Engineer: A tryptophan sits amid the helices of the binding site on our target, a Paenibacillaceae JAB domain-containing protein similar to deubiquitination enzymes.

The target sequence is: MTGFSNADSFPTLLQLPVQVRTLLEKDYEDRYPKEACGALFGHLSKETVIAENYLPLSNIAEDPRHAFAFDPVEWVRCCYAADLIGIYHSHPTSLPVPSSLDIQELQHFGSLLSVYLIGGRTTKEKPSGNIPDGFYVHAYSVVRRNNEAFSLRNLIMSC

The starting minibinder, 63 residues long, is: MKEKERRIKLLEAYLNELKKYLKELKKEGFSKGIIDYYKKMIEALQELIKELKEELEEEEEEQ

Backbone model:
Amino acid sequence: MTGFSNADSFPTLLQLPVQVRTLLEKDYEDRYPKEACGALFGHLSKETVIAENYLPLSNIAEDPRHAFAFDPVEWVRCCYAADLIGIYHSHPTSLPVPSSLDIQELQHFGSLLSVYLIGGRTTKEKPSGNIPDGFYVHAYSVVRRNNEAFSLRNLIMSC
Amino acid sequence: MKEKERRIKLLEAYLNELKKYLKELKKEGFSKGIIDYYKKMIEALQELIKELKEELEEEEEEQ
Repeated sequence: MTGFSNADSFPTLLQLPVQVRTLLEKDYEDRYPKEACGALFGHLSKETVIAENYLPLSNIAEDPRHAFAFDPVEWVRCCYAADLIGIYHSHPTSLPVPSSLDIQELQHFGSLLSVYLIGGRTTKEKPSGNIPDGFYVHAYSVVRRNNEAFSLRNLIMSC
Repeated sequence: MKEKERRIKLLEAYLNELKKYLKELKKEGFSKGIIDYYKKMIEALQELIKELKEELEEEEEEQ
């Protein structure tokens, strides 16, 4: 049972195995400075979403450095899969946090998703000065209250 | 089966959301490129739903 279920029931934890995280990082690197994007597959066990695989999808956005748009046929084929749990995309030149455009686009497919991942690198913000400049993933659950707009809520991530 | 029926209903709800959005895009005067993108998405989803319904009917006849 994936993110197609009741919006009042959402996961609190994402298990992101190193193998899947590595696929996300490679896709980010391969497509930089364009947004990488794709579908995540796995399952829900109680309150934990368990990621098992990642499939990169074509980014056909008119401005792929600043947006993503899935190829329609590729995306619909993912929607057929019973184990679709979410999506991933990267922010190559901005913080890996949801933009207003990301939230706006979410409204059209949020019912299909349990999780939403955004990858990127840490900014020049180094509060302690010892934070490595590396690939980072922020994880969110997709939530909807009382048939209102979808939103993203921080999701605790483990390996 | 019942799981396939549930998935078809979910995809039909998604299709209805896309149709509503396409109507809004046309009303707001968005570019032909954006409108064509969502038309292609709707067409692909309609074909998937059709295929799933045909598979379900075949499964019921073979019982």

Analyst: Every structure and binding verdict here comes from computation, not experiment. Each step is compared with the working design, the best one so far.

Engineer: In the binder, L11 grazes target C79, E17 grazes Q107 and H108, and E55 grazes Y80. Say whether L11K, E17P and E55I together hurt or help.

Analyst: They hurt predicted binding, so the working design stands. None of the new residues holds a steady contact, and the binder shifts. Proline may distort the first helix, but its effect can't be separated from the other swaps.

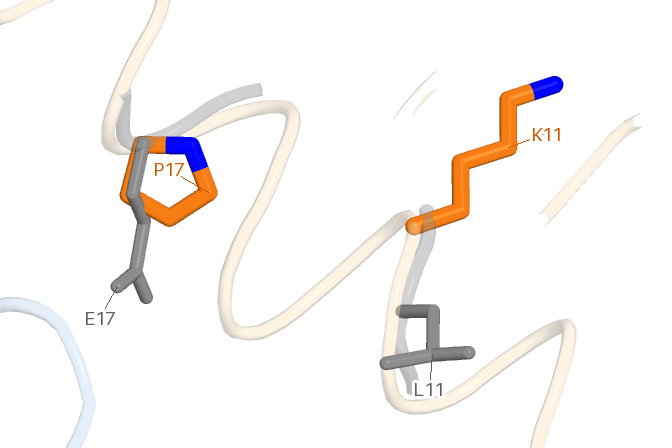
L11K and E17P, with the old binder laid onto the new pose, show old side chains in gray and new in orange, while target residues, otherwise blue, are too distant to appear. Throughout, dashed lines are the polar contacts of just the one model drawn; the text goes by what most predictions agree on, which may be fewer bonds.

Engineer: Binder Y21 rests against target H108, and L48 against V76 and Y80. Binder Y37 nestles among target I60, A69, F70 and P72, hydrogen-bonding to the F70 backbone. Could you tell me whether Y21L, Y37M and L48E improve affinity?

Analyst: No, predicted affinity drops sharply, and the binder can't be placed reliably. Removing aromatic rings while putting a charge against a nonpolar patch may all contribute.

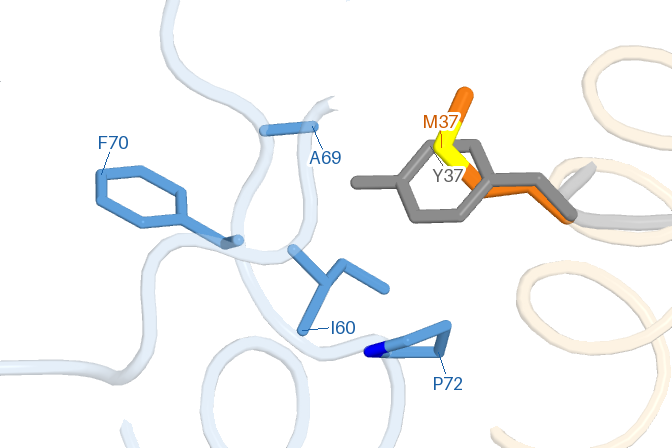
Y37M is laid onto the earlier design's pose, beside target I60, A69, F70 and P72.

Engineer: Does Y37F alone, at that same spot by target F70, make it bind better?

Analyst: No, it's predicted to bind far worse. Phenylalanine still meets target I60 and P72 but loses A69 and F70, including the backbone hydrogen bond. Only a hydroxyl is removed, so that bond probably seats the ring.

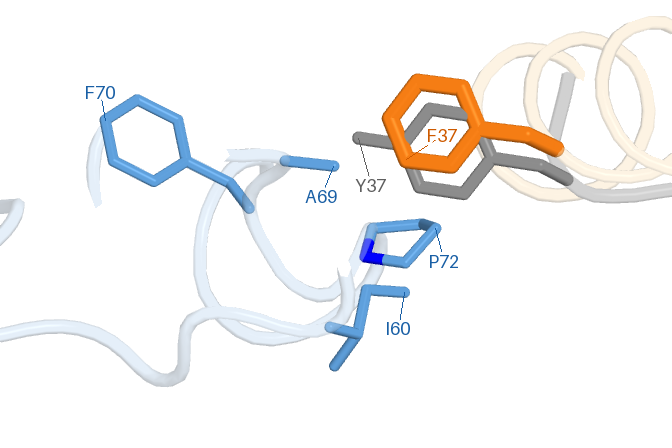
Y37F is shown with target I60, A69, F70 and P72.

Engineer: Binder Y21 leans on target H108. Does Y21Q push affinity up or down?

Analyst: Down, in the prediction. Glutamine still reaches H108, but binder Y38 loses its hydrogen bond to target E105. The ring at 21 may help organize that corner of the interface.

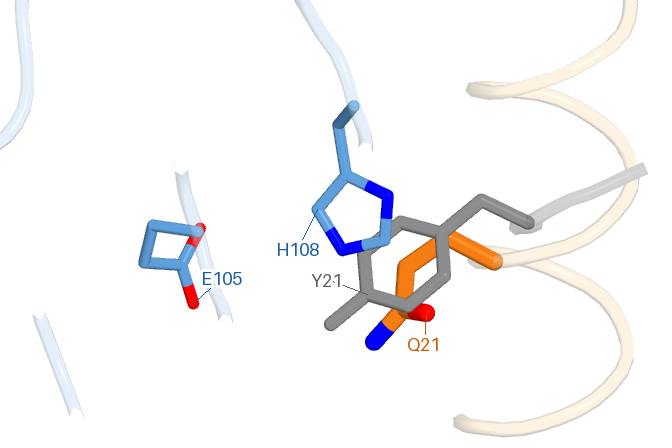
Y21Q appears beside target E105 and H108.

Engineer: Binder Y14 hydrogen-bonds to the target's tryptophan, W75, and lies against H108, F109 and L112. Would Y14F disrupt binding?

Analyst: Yes, modelled binding is badly disrupted. Phenylalanine keeps that packing and adds target C79, but has nothing to accept a hydrogen bond from the tryptophan's NH. Nonpolar contact apparently can't replace that bond.

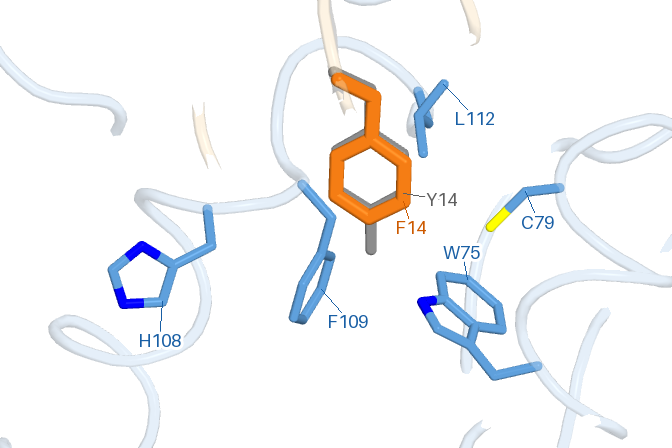
Y14F is shown among target W75, C79, H108, F109 and L112.

Engineer: L45, on the binder's second helix, touches target V76. How would you describe the impact of L45Y?

Analyst: Strongly negative, by prediction. The tyrosine contacts target W75, V76 and C79 and hydrogen-bonds to W75, while binder Y14 loses its own bond there. The bulky newcomer seems to displace a more useful interaction.

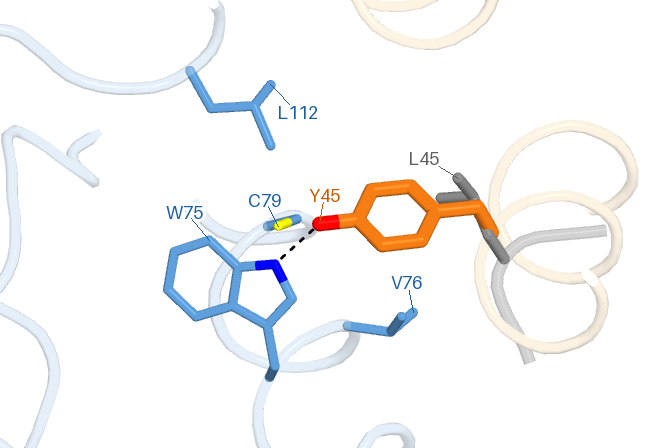
L45Y appears with target W75, V76, C79 and L112.

Engineer: Binder L10 touches target F4, E17 brushes Q107 and H108, and L48 covers V76 and Y80. Do L10N, E17H and L48D hurt or help?

Analyst: They hurt predicted binding greatly. N10 and H17 make no lasting contact, and D48 forms a salt bridge with target R77. The pose shifts, and binder M41 leaves target W75. The salt bridge may be a poor trade for nonpolar packing, though no swap is isolated.

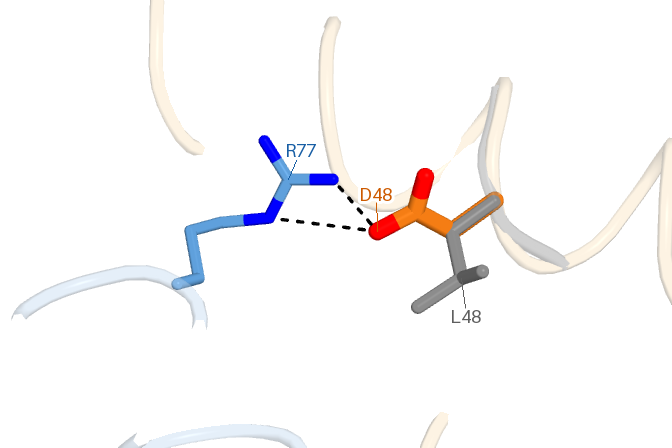
L48D is shown with target R77, the old binder laid onto the new pose.

Engineer: Back to binder L45, against target V76. Does L45V improve affinity?

Analyst: Yes, computed affinity improves, and L45V enters the working design. Valine only skims V76, but binder E17 and L18 now settle against target H108, and binder Y21 hydrogen-bonds to target E105. Binder K40 loses its packing with target P72. A smaller side chain plausibly lets the first helix sit closer.

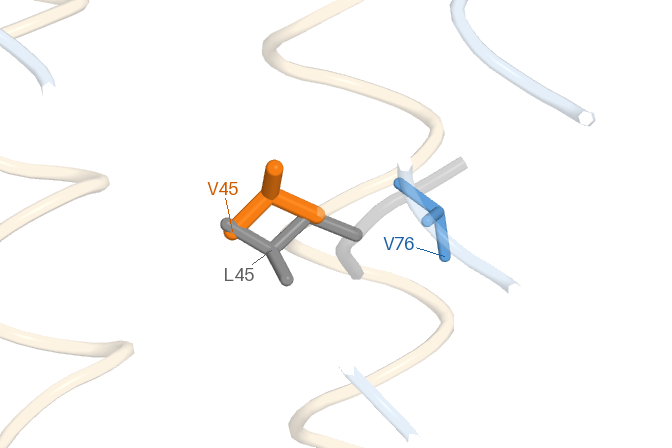
L45V appears beside target V76.

Engineer: Binder Y14 still bonds to target W75, and lies against W75, H108, F109 and L112. Does Y14W make it bind better?

Analyst: No, it's expected to bind much worse. The new ring contacts target W75, V76, C79, F109 and L112 and bonds to the H108 backbone. But the W75 hydrogen bond disappears, as do the contacts just gained by binder E17, L18 and Y21. Its bulk may prop the helix away.

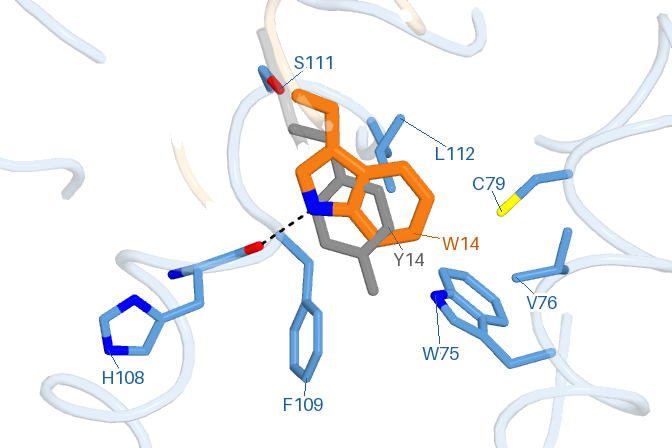
Y14W is shown among target W75, V76, C79, H108, F109, S111 and L112.

Engineer: Binder E17 and Y21 touch target H108, Y21 also bonds to E105, and binder L48 meets target V76, C79 and Y80. Which way do E17L, Y21E and L48I push affinity?

Analyst: Far down, in the prediction, with no trustworthy placement to examine. Glutamate at 21 might repel target E105, but the blame can't be assigned.

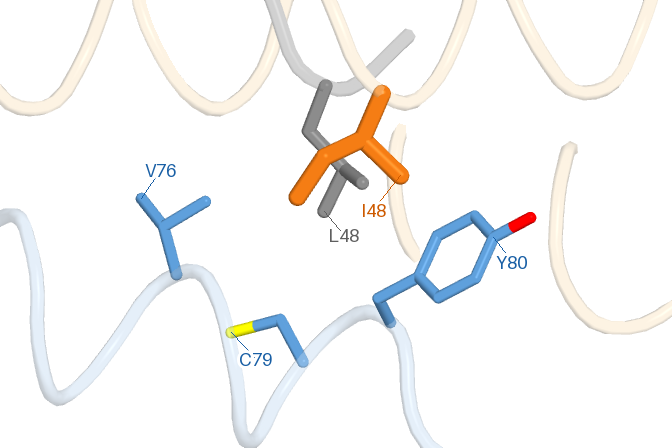
L48I appears with target V76, C79 and Y80.

Engineer: Would Y14H, replacing the binder tyrosine bonded to target W75, disrupt binding?

Analyst: No, it enhances predicted binding and joins the working design. Histidine keeps the W75 bond, adds one to the target H108 backbone and touches L112, while its own backbone bonds to target S111. Binder L11, E17 and Y21 gain contact with target C79, F150 and Q104, respectively. Both phenylalanine and tryptophan lose the W75 bond, so a compact ring that preserves it seems to suit this position.

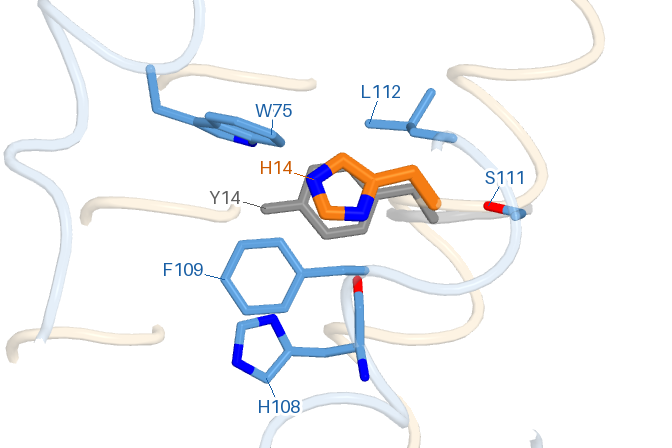
Y14H is shown with target W75, H108, F109, S111 and L112.

Engineer: Binder R7 bonds to the target Y80 backbone and touches A82. Binder L11 meets target C79, and E59 has no stable partner. What's the impact of R7N, L11V and E59M?

Analyst: Positive, the prediction says, so the working design takes all three. N7 bonds to the backbones of target C79 and Y80, V11 just brushes C79 and L112, and M59 stays unengaged. Binder H14 loses its bond to target S111. Asparagine's short amide may suit the backbone at the end of that target helix, but the credit belongs to the group.

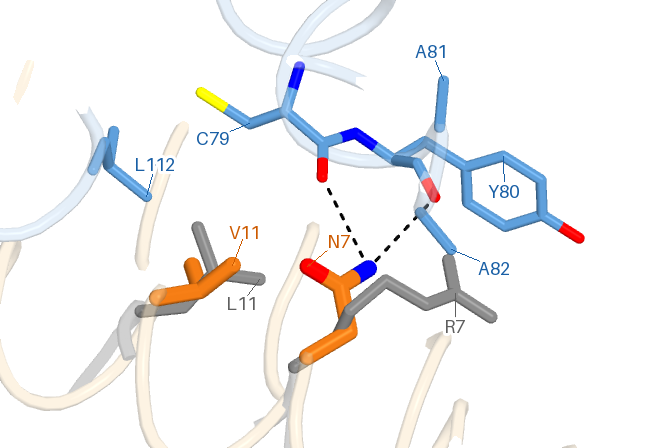
R7N and L11V appear with target C79, Y80, A81, A82 and L112.

Engineer: Binder L10 skims target S111 and L112, H14 bonds to W75 and the H108 backbone, and Y38 bonds to E105 and H108. Do L10F, H14F and Y38W help or hurt?

Analyst: They hurt modelled binding severely, and no dependable pose emerges. Losing histidine's polar ring would fit the earlier Y14F result, though the other, bulkier replacements may matter too.

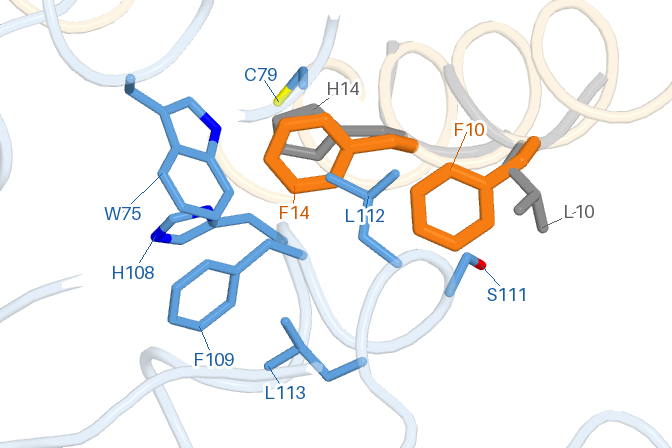
H14F and L10F are laid onto the earlier design's pose, with target W75, C79, H108, F109, S111, L112 and L113.

Engineer: Binder H14 has those same bonds, Y37 holds the target F70 backbone, and K40 grazes target P72. Do H14F, Y37F and K40S improve affinity?

Analyst: No, predicted affinity falls steeply, and the binder adopts a different pose. F14 lands on target L57, E74 and R77, F37 lands on target F41 and N53, and S40 holds no steady contact. Phenylalanine fares badly at each position separately, suggesting that the missing hydrogen bonds help specify where the binder sits.

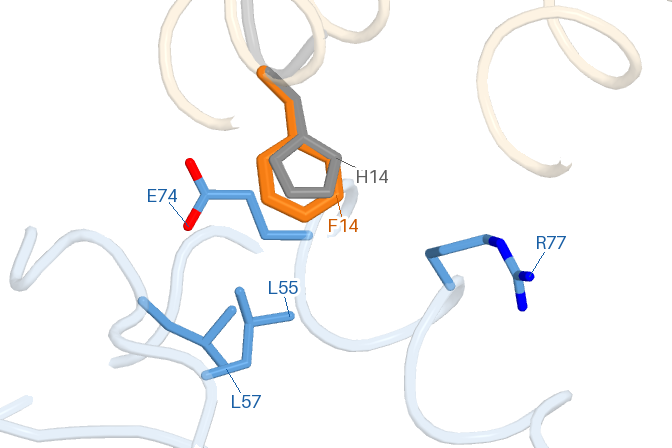
H14F is shown with target L55, L57, E74 and R77, the old binder laid onto the new pose.

Engineer: Binder A44 sits against target P72 and V76, while E51 brushes target Y80 and L52 rests on it. Do A44F, E51Q and L52R send affinity up or down?

Analyst: Down a long way, as computed. F44 contacts target P72, V73 and V76, Q51 has no regular partner, and R52 touches Y80 and bonds to its backbone. Meanwhile binder N7 loses its bond to that backbone, and binder E55 loses its packing against Y80. Crowding at 44 or competition from arginine could be responsible.

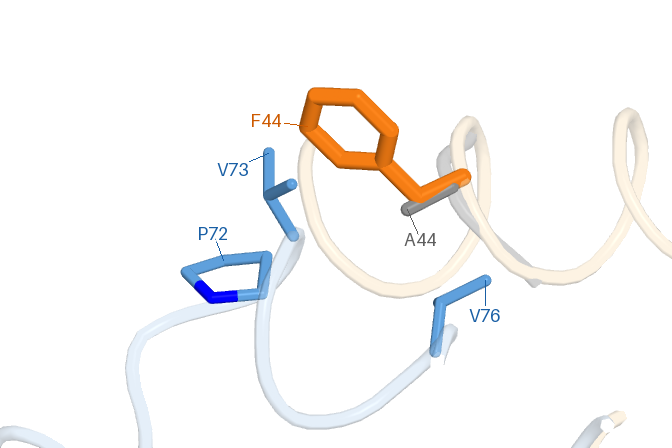
A44F appears with target P72, V73 and V76.

Engineer: Would L52Q alone, changing the leucine on target Y80, disrupt binding?

Analyst: Yes, predicted binding weakens. Glutamine still touches Y80, but binder A44 loses target V76. Leucine's nonpolar surface probably steadies the second helix better against the aromatic ring.

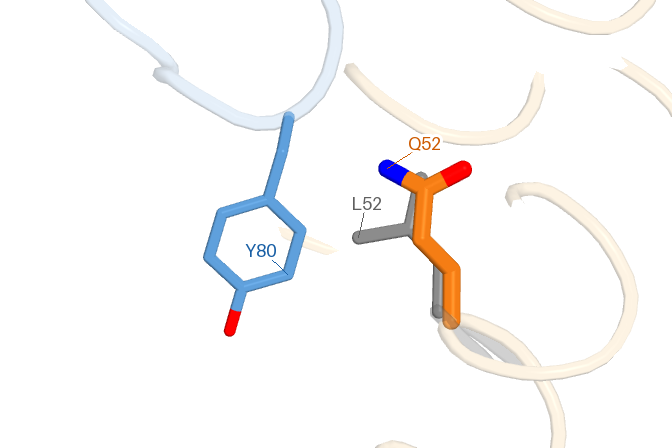
L52Q is shown beside target Y80.

Engineer: F30, in the binder's loop, lightly brushes target Q104. How would you describe the impact of F30L?

Analyst: Negligible, by prediction, so the working design keeps F30. Leucine makes no persistent contact, and binder Y38 loses its hydrogen bond to target H108. Neither that bond nor the loop's light touch appears essential.

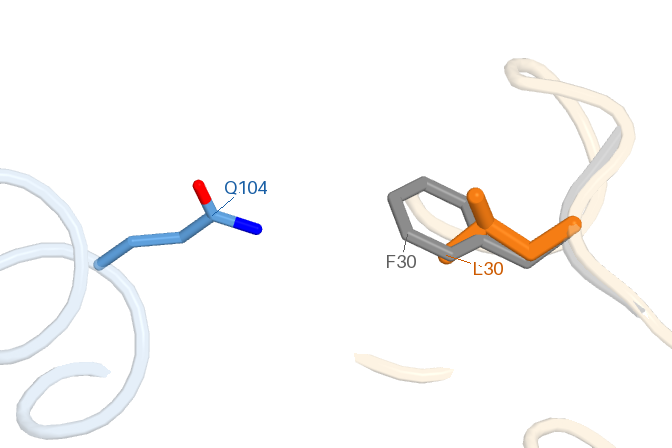
F30L appears with target Q104.

Engineer: Which design comes out best overall?

Analyst: The one carrying L45V, Y14H, R7N, L11V and E59M. It is predicted to bind far better than the start, with a confidently modelled interface.

Its sequence is: MKEKERNIKLVEAHLNELKKYLKELKKEGFSKGIIDYYKKMIEAVQELIKELKEELEEMEEEQ

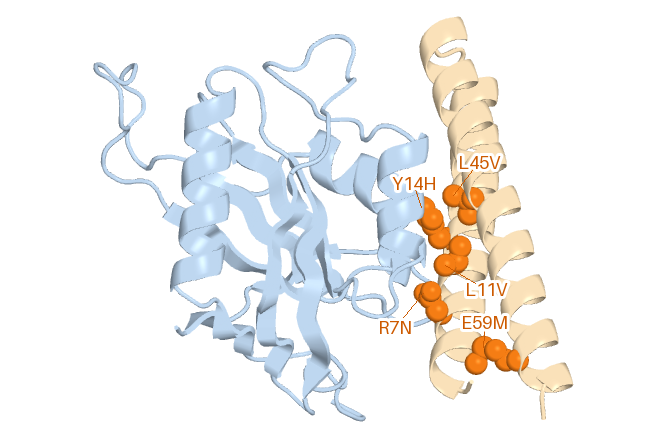
The final complex shows the target in pale blue and the binder in pale orange, with side chains that differ from the start as orange spheres.

Engineer: So what does this target want from a binder?

Analyst: The predictions favor well-placed hydrogen bonds surrounded by close packing. Binder position 14 needs a ring that can bond to target W75, with histidine ahead of tyrosine. Position 37 needs tyrosine, whose hydroxyl appears to hold the target F70 backbone. Tyrosine also beats glutamine at 21, where it joins binder E17, L18 and Y38 around target E105 and H108. In the final model, E17 forms a salt bridge with target R144 as well.

Along target P72, W75, V76 and Y80, they favor the nonpolar face made by binder M41, A44, L48 and L52, with a small valine at 45. Asparagine at 7 fits the backbone of target C79 and Y80, though its support comes from a combined step.

They argue against phenylalanine at 14 or 37, tryptophan at 14, tyrosine at 45 and glutamine at 52. Negative charge at 48 and bulk at 44 also look risky, on the weaker evidence of grouped swaps. Above all, they disfavor gaining extra contact at the cost of the hydrogen bond between binder position 14 and target W75.